# An antibody Fv against Pseudogymnoascus ribosomal protein uS8m

Target, small ribosomal subunit protein uS8m (residues carry no prefix): MSLVNLANVCSHLQNASRARLGLTSVPASNMILSLSLSLQQSGFLRSVTRGGGQPPPVDALSTYVPEPVTQENVASRRLWLGLKYWNNAPVLSQMAMVSKPTKRIYVDATVIAKLVRGRDAGTVRGLRKPGECIFVSTDRGILEARECVERKIGGMLLCRVL

Starting Fv (heavy chain H: and light chain L:, each numbered sequentially): VH: QVQLVQSGAEVKKPGSSVKVSCKASGGADGFLVVSWVRQAPGQGLEWMGGINSLSGRANYAQKFQGRVTITADESSAYMELSSLRSEDTAVYYCATSNGLTLDIGFAYWGQGTLVTVSS VL: DIQMTQSPSTLSASVGDRVTITCRASQNISSYLAWYQQKPGKAPNLLIYKASNLYTGVPSRFSGSGSGTEFTLTISSLQPDDLATYYCQQTFTGWTFGQGTKVEVK

Computed backbone of the complex, before any changes:
Amino acid sequence: MSLVNLANVCSHLQNASRARLGLTSVPASNMILSLSLSLQQSGFLRSVTRGGGQPPPVDALSTYVPEPVTQENVASRRLWLGLKYWNNAPVLSQMAMVSKPTKRIYVDATVIAKLVRGRDAGTVRGLRKPGECIFVSTDRGILEARECVERKIGGMLLCRVL
Amino acid sequence: QVQLVQSGAEVKKPGSSVKVSCKASGGADGFLVVSWVRQAPGQGLEWMGGINSLSGRANYAQKFQGRVTITADESSAYMELSSLRSEDTAVYYCATSNGLTLDIGFAYWGQGTLVTVSS
Amino acid sequence: DIQMTQSPSTLSASVGDRVTITCRASQNISSYLAWYQQKPGKAPNLLIYKASNLYTGVPSRFSGSGSGTEFTLTISSLQPDDLATYYCQQTFTGWTFGQGTKVEVK
């Protein structure tokens, strides 16, 4: 069930970026929050803000201080994600799951190192473009592939983002 | 604020096994990663292992490999320790991060479960 | 496995003193280190994550520094509420704790 929800987030963010939205929302869950924070840390999102059904004020977005996002917040609340654009193009342009509910792809750090170098591993294509990332579900949470290599941590390949 | 609620204290005989549960109270949609840490009386903290709830994969400390099994369902995690010895008398904690960053250590801890192993 | 060694094992200090606790990793762990406070009969509380970041709600008198293999936890002015046992933990590969440092009244 949770991989279906993350697949929906991937499709939604890709569509929102292609539609040139400044701000969009996704359901608030621990896994979606963890992915969103990882995207922000990797530079794909401007902001991650917990809120309700109404977006944060547009004129205060740059000065809006994100409140801490915790598991104690109301489950029906949403995550508001700020999208980035540079030179008339979305920073987040493509986002797709690598593992699917029916086929979960588990790799160790050695295989991730191959992917980071641009080598294919089974059905998974290596990273080929600058700024392209793969996110991995690990026992430390969601990590970007290069961090997995540095820390020698494997996991389940989650999604690829360009 | 999320609380982790553990099952109650247990008294066990040597050679038996124990299964301790840990449940998120406060409506969490499941754990991202849950770890188990024990502390013998007057001793330090010892990481035993953990499980990623999304992948279902568990990792174990070398010392416990073969004796510990960690599992999870949607709302709870479980730790089973087999072939109990008196040295396994300890408080057993479940712990998790708050999900705000990937590098946060254990921000949430259960209340602890005392397991006493005696003849 | 990565070993974490704390020093000192026990530290006596007066209220108001500056307290420094060190933690050494057996290999480079970058800045992936956490600090915890534990009072008797209670679960540990997170103080510091990623070597130097103060966790929410932790008093500003606590600070952390270091990278690589050497790390410190500093309490700038010891308060009575700070009398506890302190643990470091590597979060780089695995989750190994140090043996602990008990802070006592002098």
């Amino acid at each position: 069930m949770s991989l279906v929800n993350l697949a929906n987030v991937c499709s939604h963010l890709q569509n929102a970026s292609r539609a040139r939205l400044g701000l969009t929302s996704v359901p608030a869950s621990n896994m979606i929050l963890s992915l969103s924070l990882s995207l922000q840390q990797s530079g794909f999102l401007r902001s991650v803000t917990r809120g309700g059904g109404q977006p944060p004020p547009v004129d205060a977005l740059s000065t809006y201080v994100p409140e801490p996002v915790t598991q104690e917040n109301v489950a029906s609340r949403r995550l508001w994600l700020g999208l980035k654009y540079w030179n008339n193009a979305p920073v987040l342009s493509q986002m797709a799951m690598v593992s699917k509910p029916t086929k979960r792809i588990y790799v160790d750090a050695t295989v991730i190192a191959k992917l980071v170098r641009g080598r294919d591993a089974g059905t998974v294509r290596g990273l080929r473009k600058p700024g392209e990332c793969i996110f991995v579900s690990t026992d430390r949470g969601i990590l970007e592939a290069r961090e997995c290599v540095e820390r020698k941590i494997g996991g389940m390949l989650l999604c690829r983002v360009l | 604020q999320v609380q982790l609620v553990q099952s109650g204290a247990e008294v066990k005989k040597p050679g038996s096994s124990v299964k301790v549960s840990c449940k998120a109270s406060g409506g969490a949609d499941g754990f991202l990663v849950v770890s188990w840490v024990r502390q013998a009386p007057g001793q330090g903290l010892e990481w035993m292992g953990g499980i990623n709830s999304l992948s279902g994969r568990a990792n174990y400390a070398q010392k416990f490999q073969g004796r510990v099994t960690i599992t999870a369902d949607e709302s709870s995690a479980y730790m089973e320790l087999s072939s109990l010895r008196s040295e396994d008398t300890a408080v057993y904690y479940c712990a998790t991060s708050n999900g705000l960053t990937l590098d946060i250590g254990f921000a949430y801890w259960g209340q602890g479960t005392l397991v006493t192993v005696s003849s | 496995d990565i070993q974490m060694t704390q020093s000192p094992s026990t530290l006596s200090a007066s209220v108001g003193d500056r307290v420094t606790i060190t933690c050494r990793a057996s290999q480079n762990i970058s800045s992936y280190l956490a600090w915890y406070q534990q009072k008797p009969g209670k679960a540990p509380n997170l103080l510091i994550y990623k070597a130097s970041n103060l966790y929410t709600g932790v008093p500003s008198r606590f600070s952390g520094s270091g990278s690589g293999t050497e790390f410190t936890l500093t309490i700038s002015s010891l308060q009575p509420d700070d009398l506890a046992t302190y643990y470091c933990q590597q979060t780089f590969t695995g989750w190994t704790f140090g043996q602990g440092t008990k802070v006592e009244v002098k």

Every structure and binding effect described here comes from computation, and none has been measured.

## CDR-H1, CDR-H2 and their neighbours

The first variant, H:V33I + H:S55M, is predicted to bind far more tightly than the starting design. In CDR-H2, H:Met55 keeps the serine's backbone hydrogen bond to target Tyr106 and trades contact with Met156 for Ser137, Thr138 and Gly155. In CDR-H1, H:Val33 rests against Asp139, whereas H:Ile33 only skims the Thr138–Gly141 loop. H:Phe31 also gains contact with Met31. The long, flexible methionine plausibly covers more surface, but neither substitution is tested alone. This variant becomes the reference, the best design so far, on which subsequent variants are built.

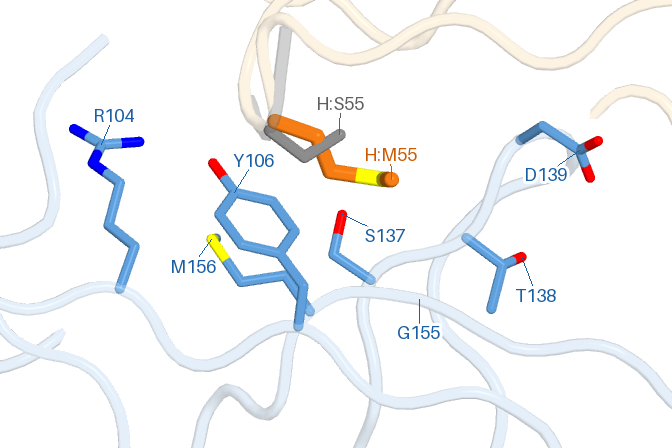
H:S55M near target Tyr106, Ser137, Thr138 and Met156, with the old side chain gray, the new one orange and target residues blue. Throughout, dashed lines are the polar contacts of just the one model drawn; the text follows the consensus of the predictions, so the two can differ.

With H:D29I + H:N52G + H:L100W, predicted binding is reduced. H:Ile29 loses the aspartate's contacts with Ser29 and Asn30, and H:Gly52 has no amide to hydrogen-bond with Ser137 and the Thr138 backbone. In CDR-H3, H:Trp100 keeps Leu33 but loses Asn30, and the Fv shifts. The missing polar contacts are a likely cost, and the reference stands.

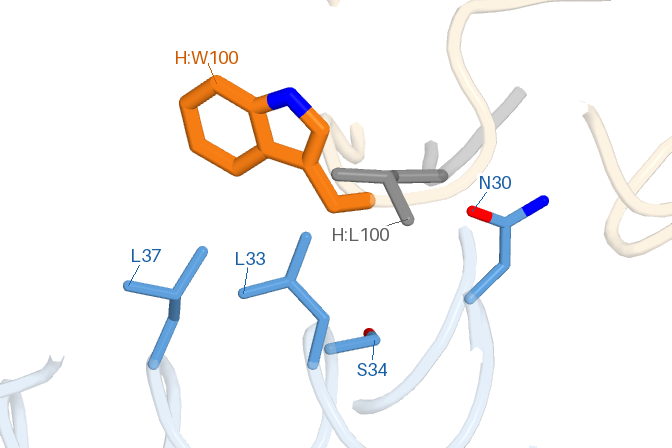
H:L100W beside target Asn30, Leu33, Ser34 and Leu37.

H:D29L alone makes the modelled interaction weaker. The leucine finds no lasting partner where aspartate touches Ser29 and hydrogen-bonds to the Asn30 backbone. The Fv moves, and although H:Gly30 gains a hydrogen bond to Asn30, bonds to Tyr106 and Arg151 disappear. As with isoleucine, a hydrocarbon seems poorly suited to this polar spot, so H:Asp29 stays.

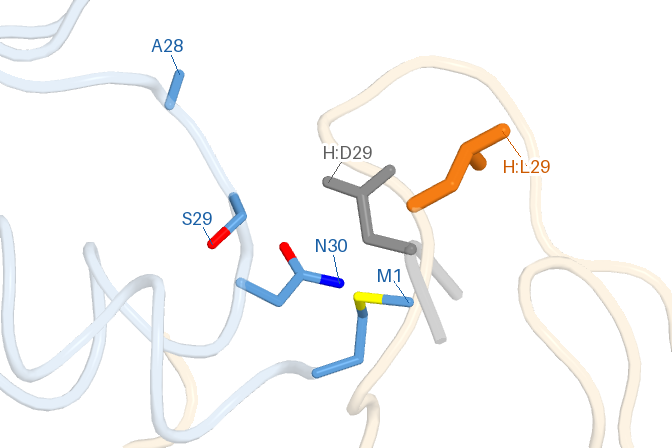
H:D29L with target Ala28, Ser29 and Asn30.

## CDR-L3 and CDR-H3 near target Arg140 and Arg151

L:F92Y leaves predicted binding essentially unchanged. Either ring lies against Arg151, and the backbone hydrogen bond to that residue survives, although the one to Arg140 goes, as does the bond from L:Thr93 to Arg151. The added hydroxyl brings no evident benefit and is not adopted.

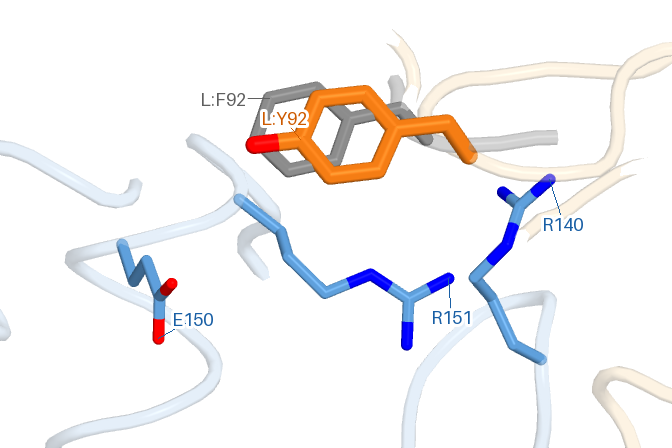
L:F92Y beside target Arg140, Glu150 and Arg151.

Predicted binding falls sharply with H:G99E + H:T101V + L:F92V. In the reference, H:Gly99 grazes Asn30, H:Thr101 grazes Arg140 and Gly141, and L:Phe92 engages both arginines. The variant cannot be placed reliably on the target, so its contacts are unknown. Crowding at the glycine or loss of the ring could contribute, and all three substitutions are dropped.

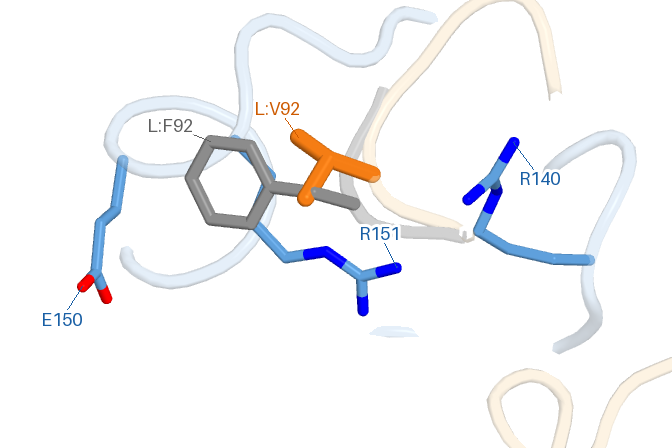
L:F92V laid onto the earlier design's pose, with target Arg140 and Arg151.

H:D103P + L:W95Y is also predicted to bind much more weakly. H:Asp103 touches Arg140 and forms a salt bridge with Arg151, despite the nearby negative charge of Glu147. Proline retains only a faint touch on Arg151, while L:Tyr95 meets Arg140 as tryptophan does. CDR-H2 loses some contacts too. The missing salt bridge is the likeliest cause, though it is not isolated, and the pair is discarded.

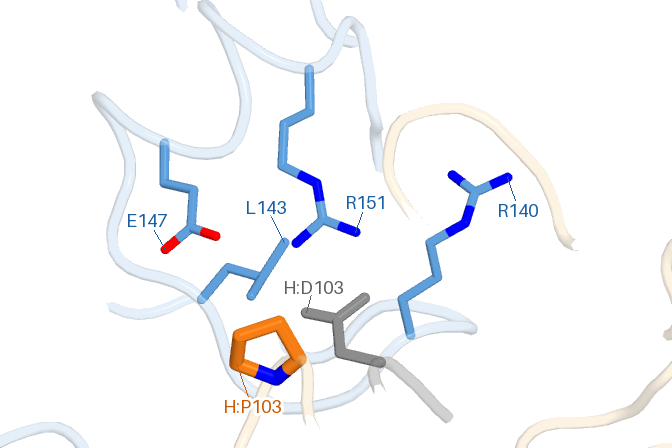
H:D103P among target Arg140, Leu143, Glu147 and Arg151.

## CDR-H2, CDR-L3 and adjoining loops

The modelled interaction gets weaker with H:L54A + H:T101S. H:Leu54 sits in a hydrophobic patch formed by Leu3, Met31 and Met156. Alanine keeps the backbone hydrogen bond to Arg104 but reaches only Met31 of the three. H:Ser101 remains marginal, as threonine is, so underfilling the patch is the more plausible cost. The reference keeps both original residues.

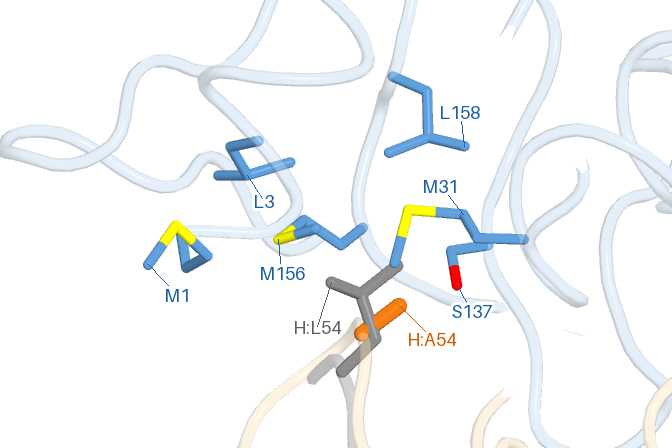
H:L54A with target Leu3, Met31 and Met156.

For H:I33L + H:M55S + L:G94S, predicted binding is greatly reduced. H:Ser55 returns to Met156 and gives up Ser137, Thr138 and Gly155. H:Leu33 makes firmer contact with Asp139 and Arg140 than isoleucine does. L:Ser94 preserves the backbone hydrogen bond to Arg140, while L:Thr93 loses its bond to Arg151. The result fits a useful role for methionine without proving it, and nothing carries forward.

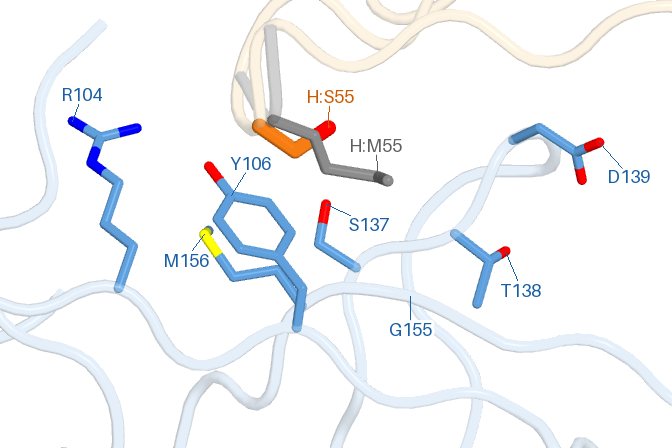
H:M55S near target Tyr106, Ser137, Thr138, Gly155 and Met156.

A single substitution, L:F92P, makes the modelled interaction far weaker. Proline keeps the backbone hydrogen bond to Arg140 but loses both the bond and the side-chain contact with Arg151. Neighbouring L:Thr91 also loses its bond to Arg151, and H:Asp29 lets go of Asn30. Since tyrosine is tolerated, the site probably favors an aromatic ring, a backbone free of proline's constraint, or both. L:Phe92 stays.

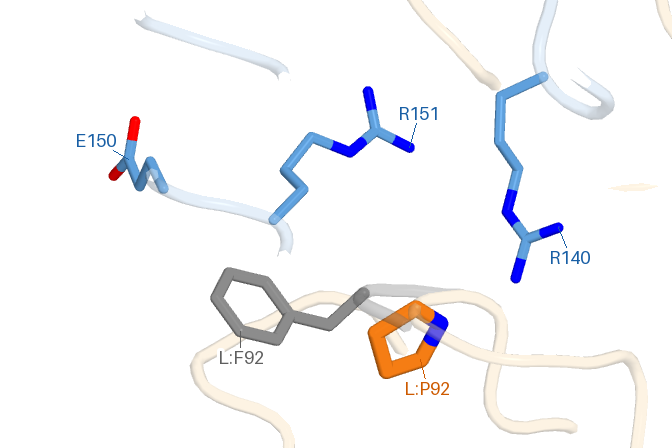
L:F92P with target Arg140, Glu150 and Arg151.

H:N52Y + L:T91S + L:F92L brings a large drop in predicted binding, and no trustworthy binding arrangement emerges. The original residues hydrogen-bond to Ser137 and Thr138 (H:Asn52) and to both arginines (the L:Thr91 and L:Phe92 backbones). Like glycine, tyrosine lacks asparagine's amide, and leucine removes the ring beside Arg151. Their effects cannot be separated, and the variant is set aside.

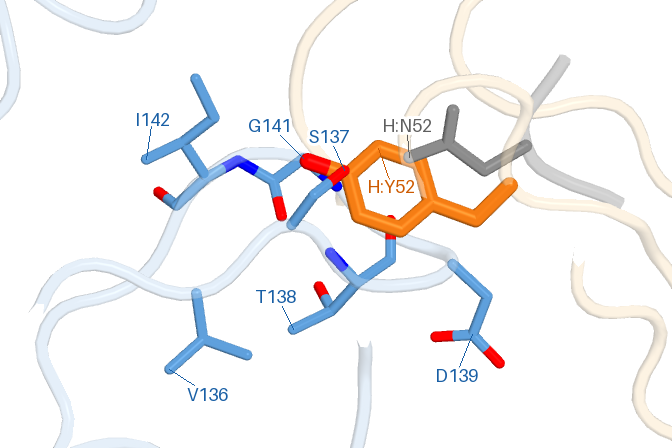
H:N52Y laid onto the earlier design's pose, near target Ser137, Thr138 and Asp139.

## CDR-H3 and its surroundings

With H:L100W + L:G94F, the Fv is predicted to bind far more weakly and again has no dependable placement. In the reference, H:Leu100 contacts Asn30 and Leu33, and the L:Gly94 backbone bonds to Arg140. Either large ring might crowd its site, but neither is tested alone, and neither is kept.

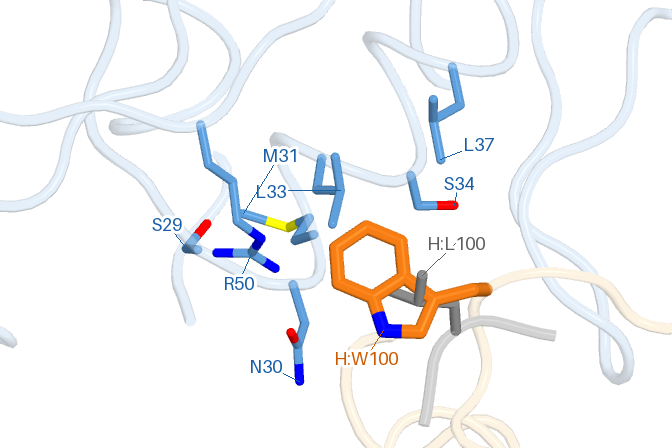
H:L100W laid onto the earlier design's pose, with target Asn30, Leu33 and Leu37.

H:L102Y makes no appreciable difference to predicted binding. The residue exchanges contact with Arg140 for Leu143. Elsewhere, H:Met55 gains Met156 and L:Thr93 loses its bond to Arg151. These trades may simply cancel, and the reference retains leucine.

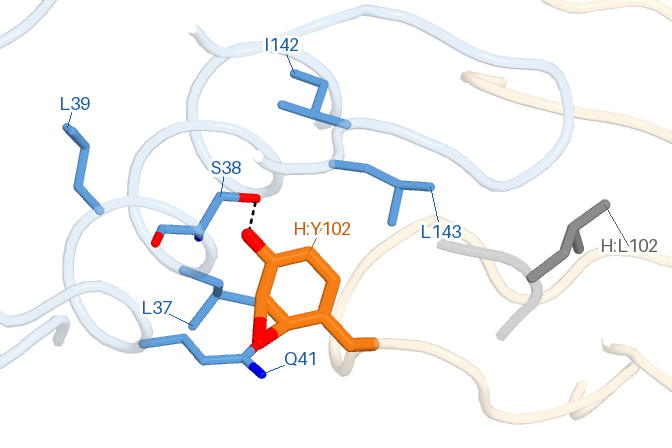
H:L102Y with the old binder laid onto the new pose, near target Leu37, Ile142 and Leu143.

## The heavy-chain loops around target Asn30

Predicted binding improves with H:A28V + H:L32Y + L:S31K. None of the original residues makes lasting contact. H:Tyr32 now nestles against Met31, Ser34, Gly141 and Ile142 and hydrogen-bonds to Ser137, while H:Val28 brushes Asn30 and Val69, and L:Lys31, in CDR-L1, stays clear. The Fv resettles, adding CDR-H2 contacts but losing H:Asp29's hold on Asn30 and H:Phe31's on Met31. Tyrosine, whose ring and hydroxyl can bridge a target helix and strands, is the likeliest contributor, though it is not isolated. All three enter the new reference.

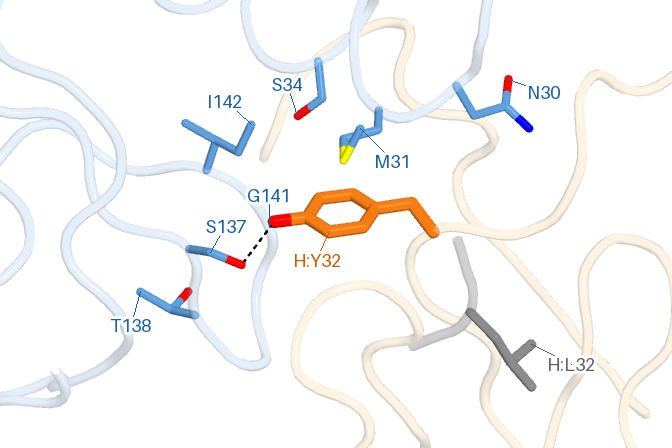
H:L32Y among target Met31, Ser34, Ser137, Gly141 and Ile142.

H:G27H + H:G30Q + H:L100R leaves the modelled interaction about as strong as before. H:His27 skims Val74 just as glycine does. H:Gln30 loses the backbone hydrogen bond to Asn30, only grazing it and Ser2. H:Arg100 leans on Leu37, which leucine now just brushes. Gains and losses may offset each other, and the reference is unchanged.

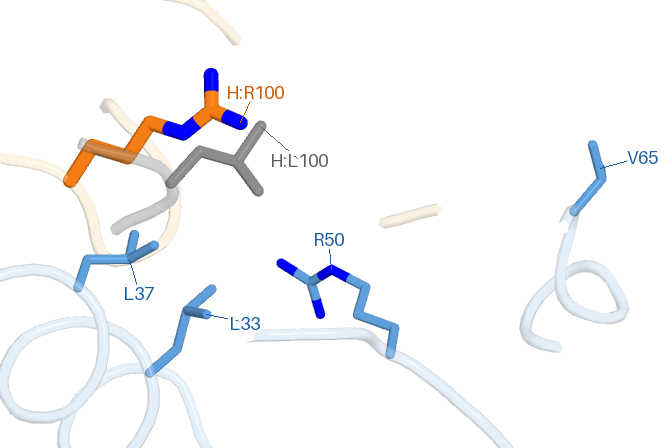
H:L100R beside target Leu33, Leu37, Arg50 and Val65.

H:G30M reduces predicted binding severely. The backbone hydrogen bond to Asn30 gives way to a glancing contact, and H:Tyr32 loses Ile142. The glutamine variant loses the same bond with no net penalty, albeit alongside other substitutions, so the bond alone does not readily explain the size of this effect. H:Gly30 stays.

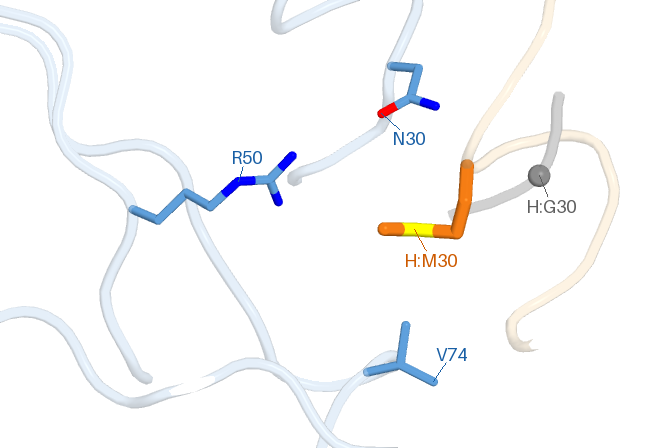
H:G30M near target Asn30, Arg50 and Val74.

The H:N98L variant is predicted to bind more tightly. In CDR-H3, asparagine only skims Asn30, Leu33 and Arg50, whereas leucine settles against Asn30. H:Tyr32 also gains contact with Asn30, and H:Asp29 forms a backbone-to-backbone hydrogen bond with it while leaving Ser29. A similarly sized nonpolar side chain seems to help both loops close around this residue. This variant becomes the reference.

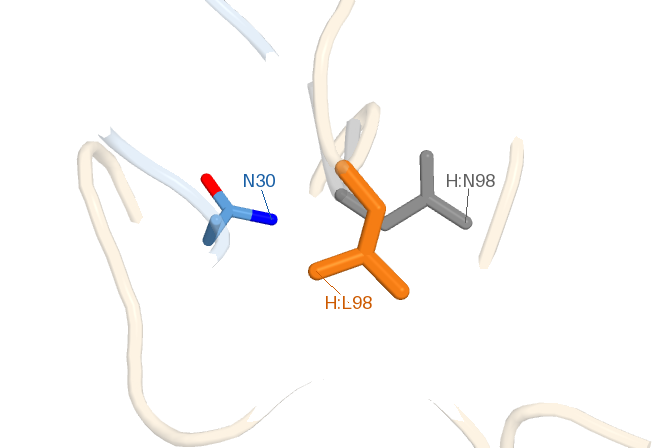
H:N98L next to target Asn30.

With H:I33E + H:G99A, the modelled interaction gets much weaker. H:Ile33 lies against Arg140, but glutamate makes no lasting contact despite its complementary charge. H:Ala99 brushes only Asn30, whereas glycine also approaches Leu33, Ser34 and Leu37. Light-chain contacts with Glu147 and Arg151 appear, but H:Tyr32 loses Asn30, H:Leu54 loses Ser2, and H:Leu102 loses its backbone bond to Arg140. Repulsion from nearby Asp139 or crowding at the glycine could be responsible, and neither substitution is kept.

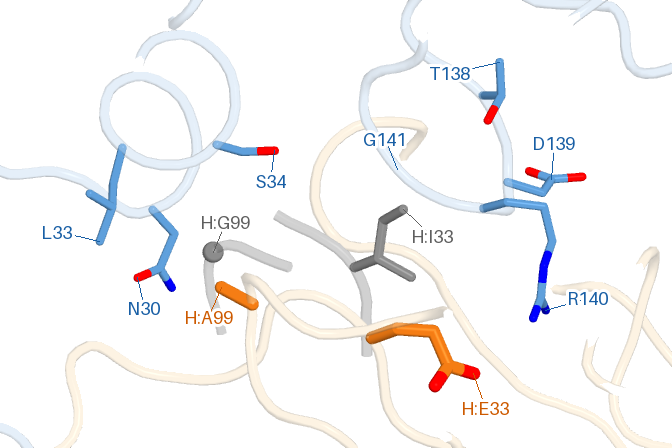
H:G99A and H:I33E with target Asn30, Leu33, Ser34, Asp139 and Arg140.

## The interface as a whole

The best design carries H:A28V + H:L32Y + H:V33I + H:S55M + H:N98L + L:S31K. It is predicted to bind far more tightly than the start, with a confidently modelled interface.

Final Fv: VH: QVQLVQSGAEVKKPGSSVKVSCKASGGVDGFYIVSWVRQAPGQGLEWMGGINSLMGRANYAQKFQGRVTITADESSAYMELSSLRSEDTAVYYCATSLGLTLDIGFAYWGQGTLVTVSS VL: DIQMTQSPSTLSASVGDRVTITCRASQNISKYLAWYQQKPGKAPNLLIYKASNLYTGVPSRFSGSGSGTEFTLTISSLQPDDLATYYCQQTFTGWTFGQGTKVEVK

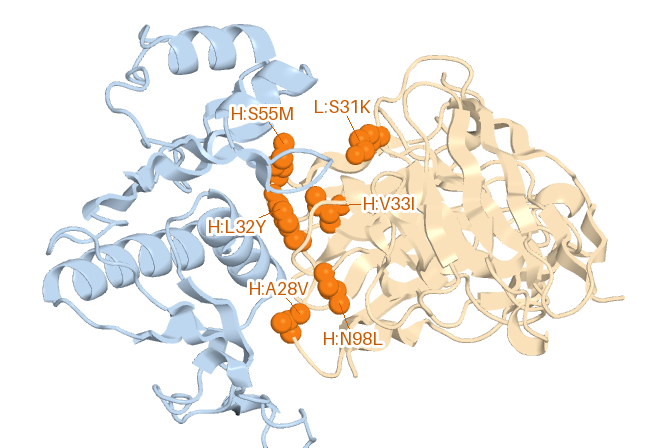
The final complex, with the target pale blue, the binder pale orange and side chains that differ from the start shown as orange spheres.

The predictions favor nonpolar bulk in CDR-H2, with H:Leu54 against Leu3, Met31 and Met156, and H:Met55 across Tyr106, Ser137 and Met156. Beside them, the amide of H:Asn52 and the aromatic H:Tyr32 supply hydrogen bonds to Ser137. Around Asn30 they favor nonpolar H:Leu98, which is supported by a single substitution, and H:Asp29, which ends up in a salt bridge with Arg77. Near Arg140 and Arg151, they favor acidic H:Asp103, nonpolar H:Ile33, and phenylalanine or tyrosine at L:92, with CDR-L3 backbone hydrogen bonds to both arginines.

The clearest things to avoid are leucine at H:29, methionine at H:30 and proline at L:92, each of which lowers predicted binding by itself. Shrinking H:Leu54 or H:Met55, replacing H:Asn52, H:Gly99 or H:Asp103, and placing tryptophan at H:100 or glutamate at H:33 also look unfavorable, but that evidence comes only from combined substitutions.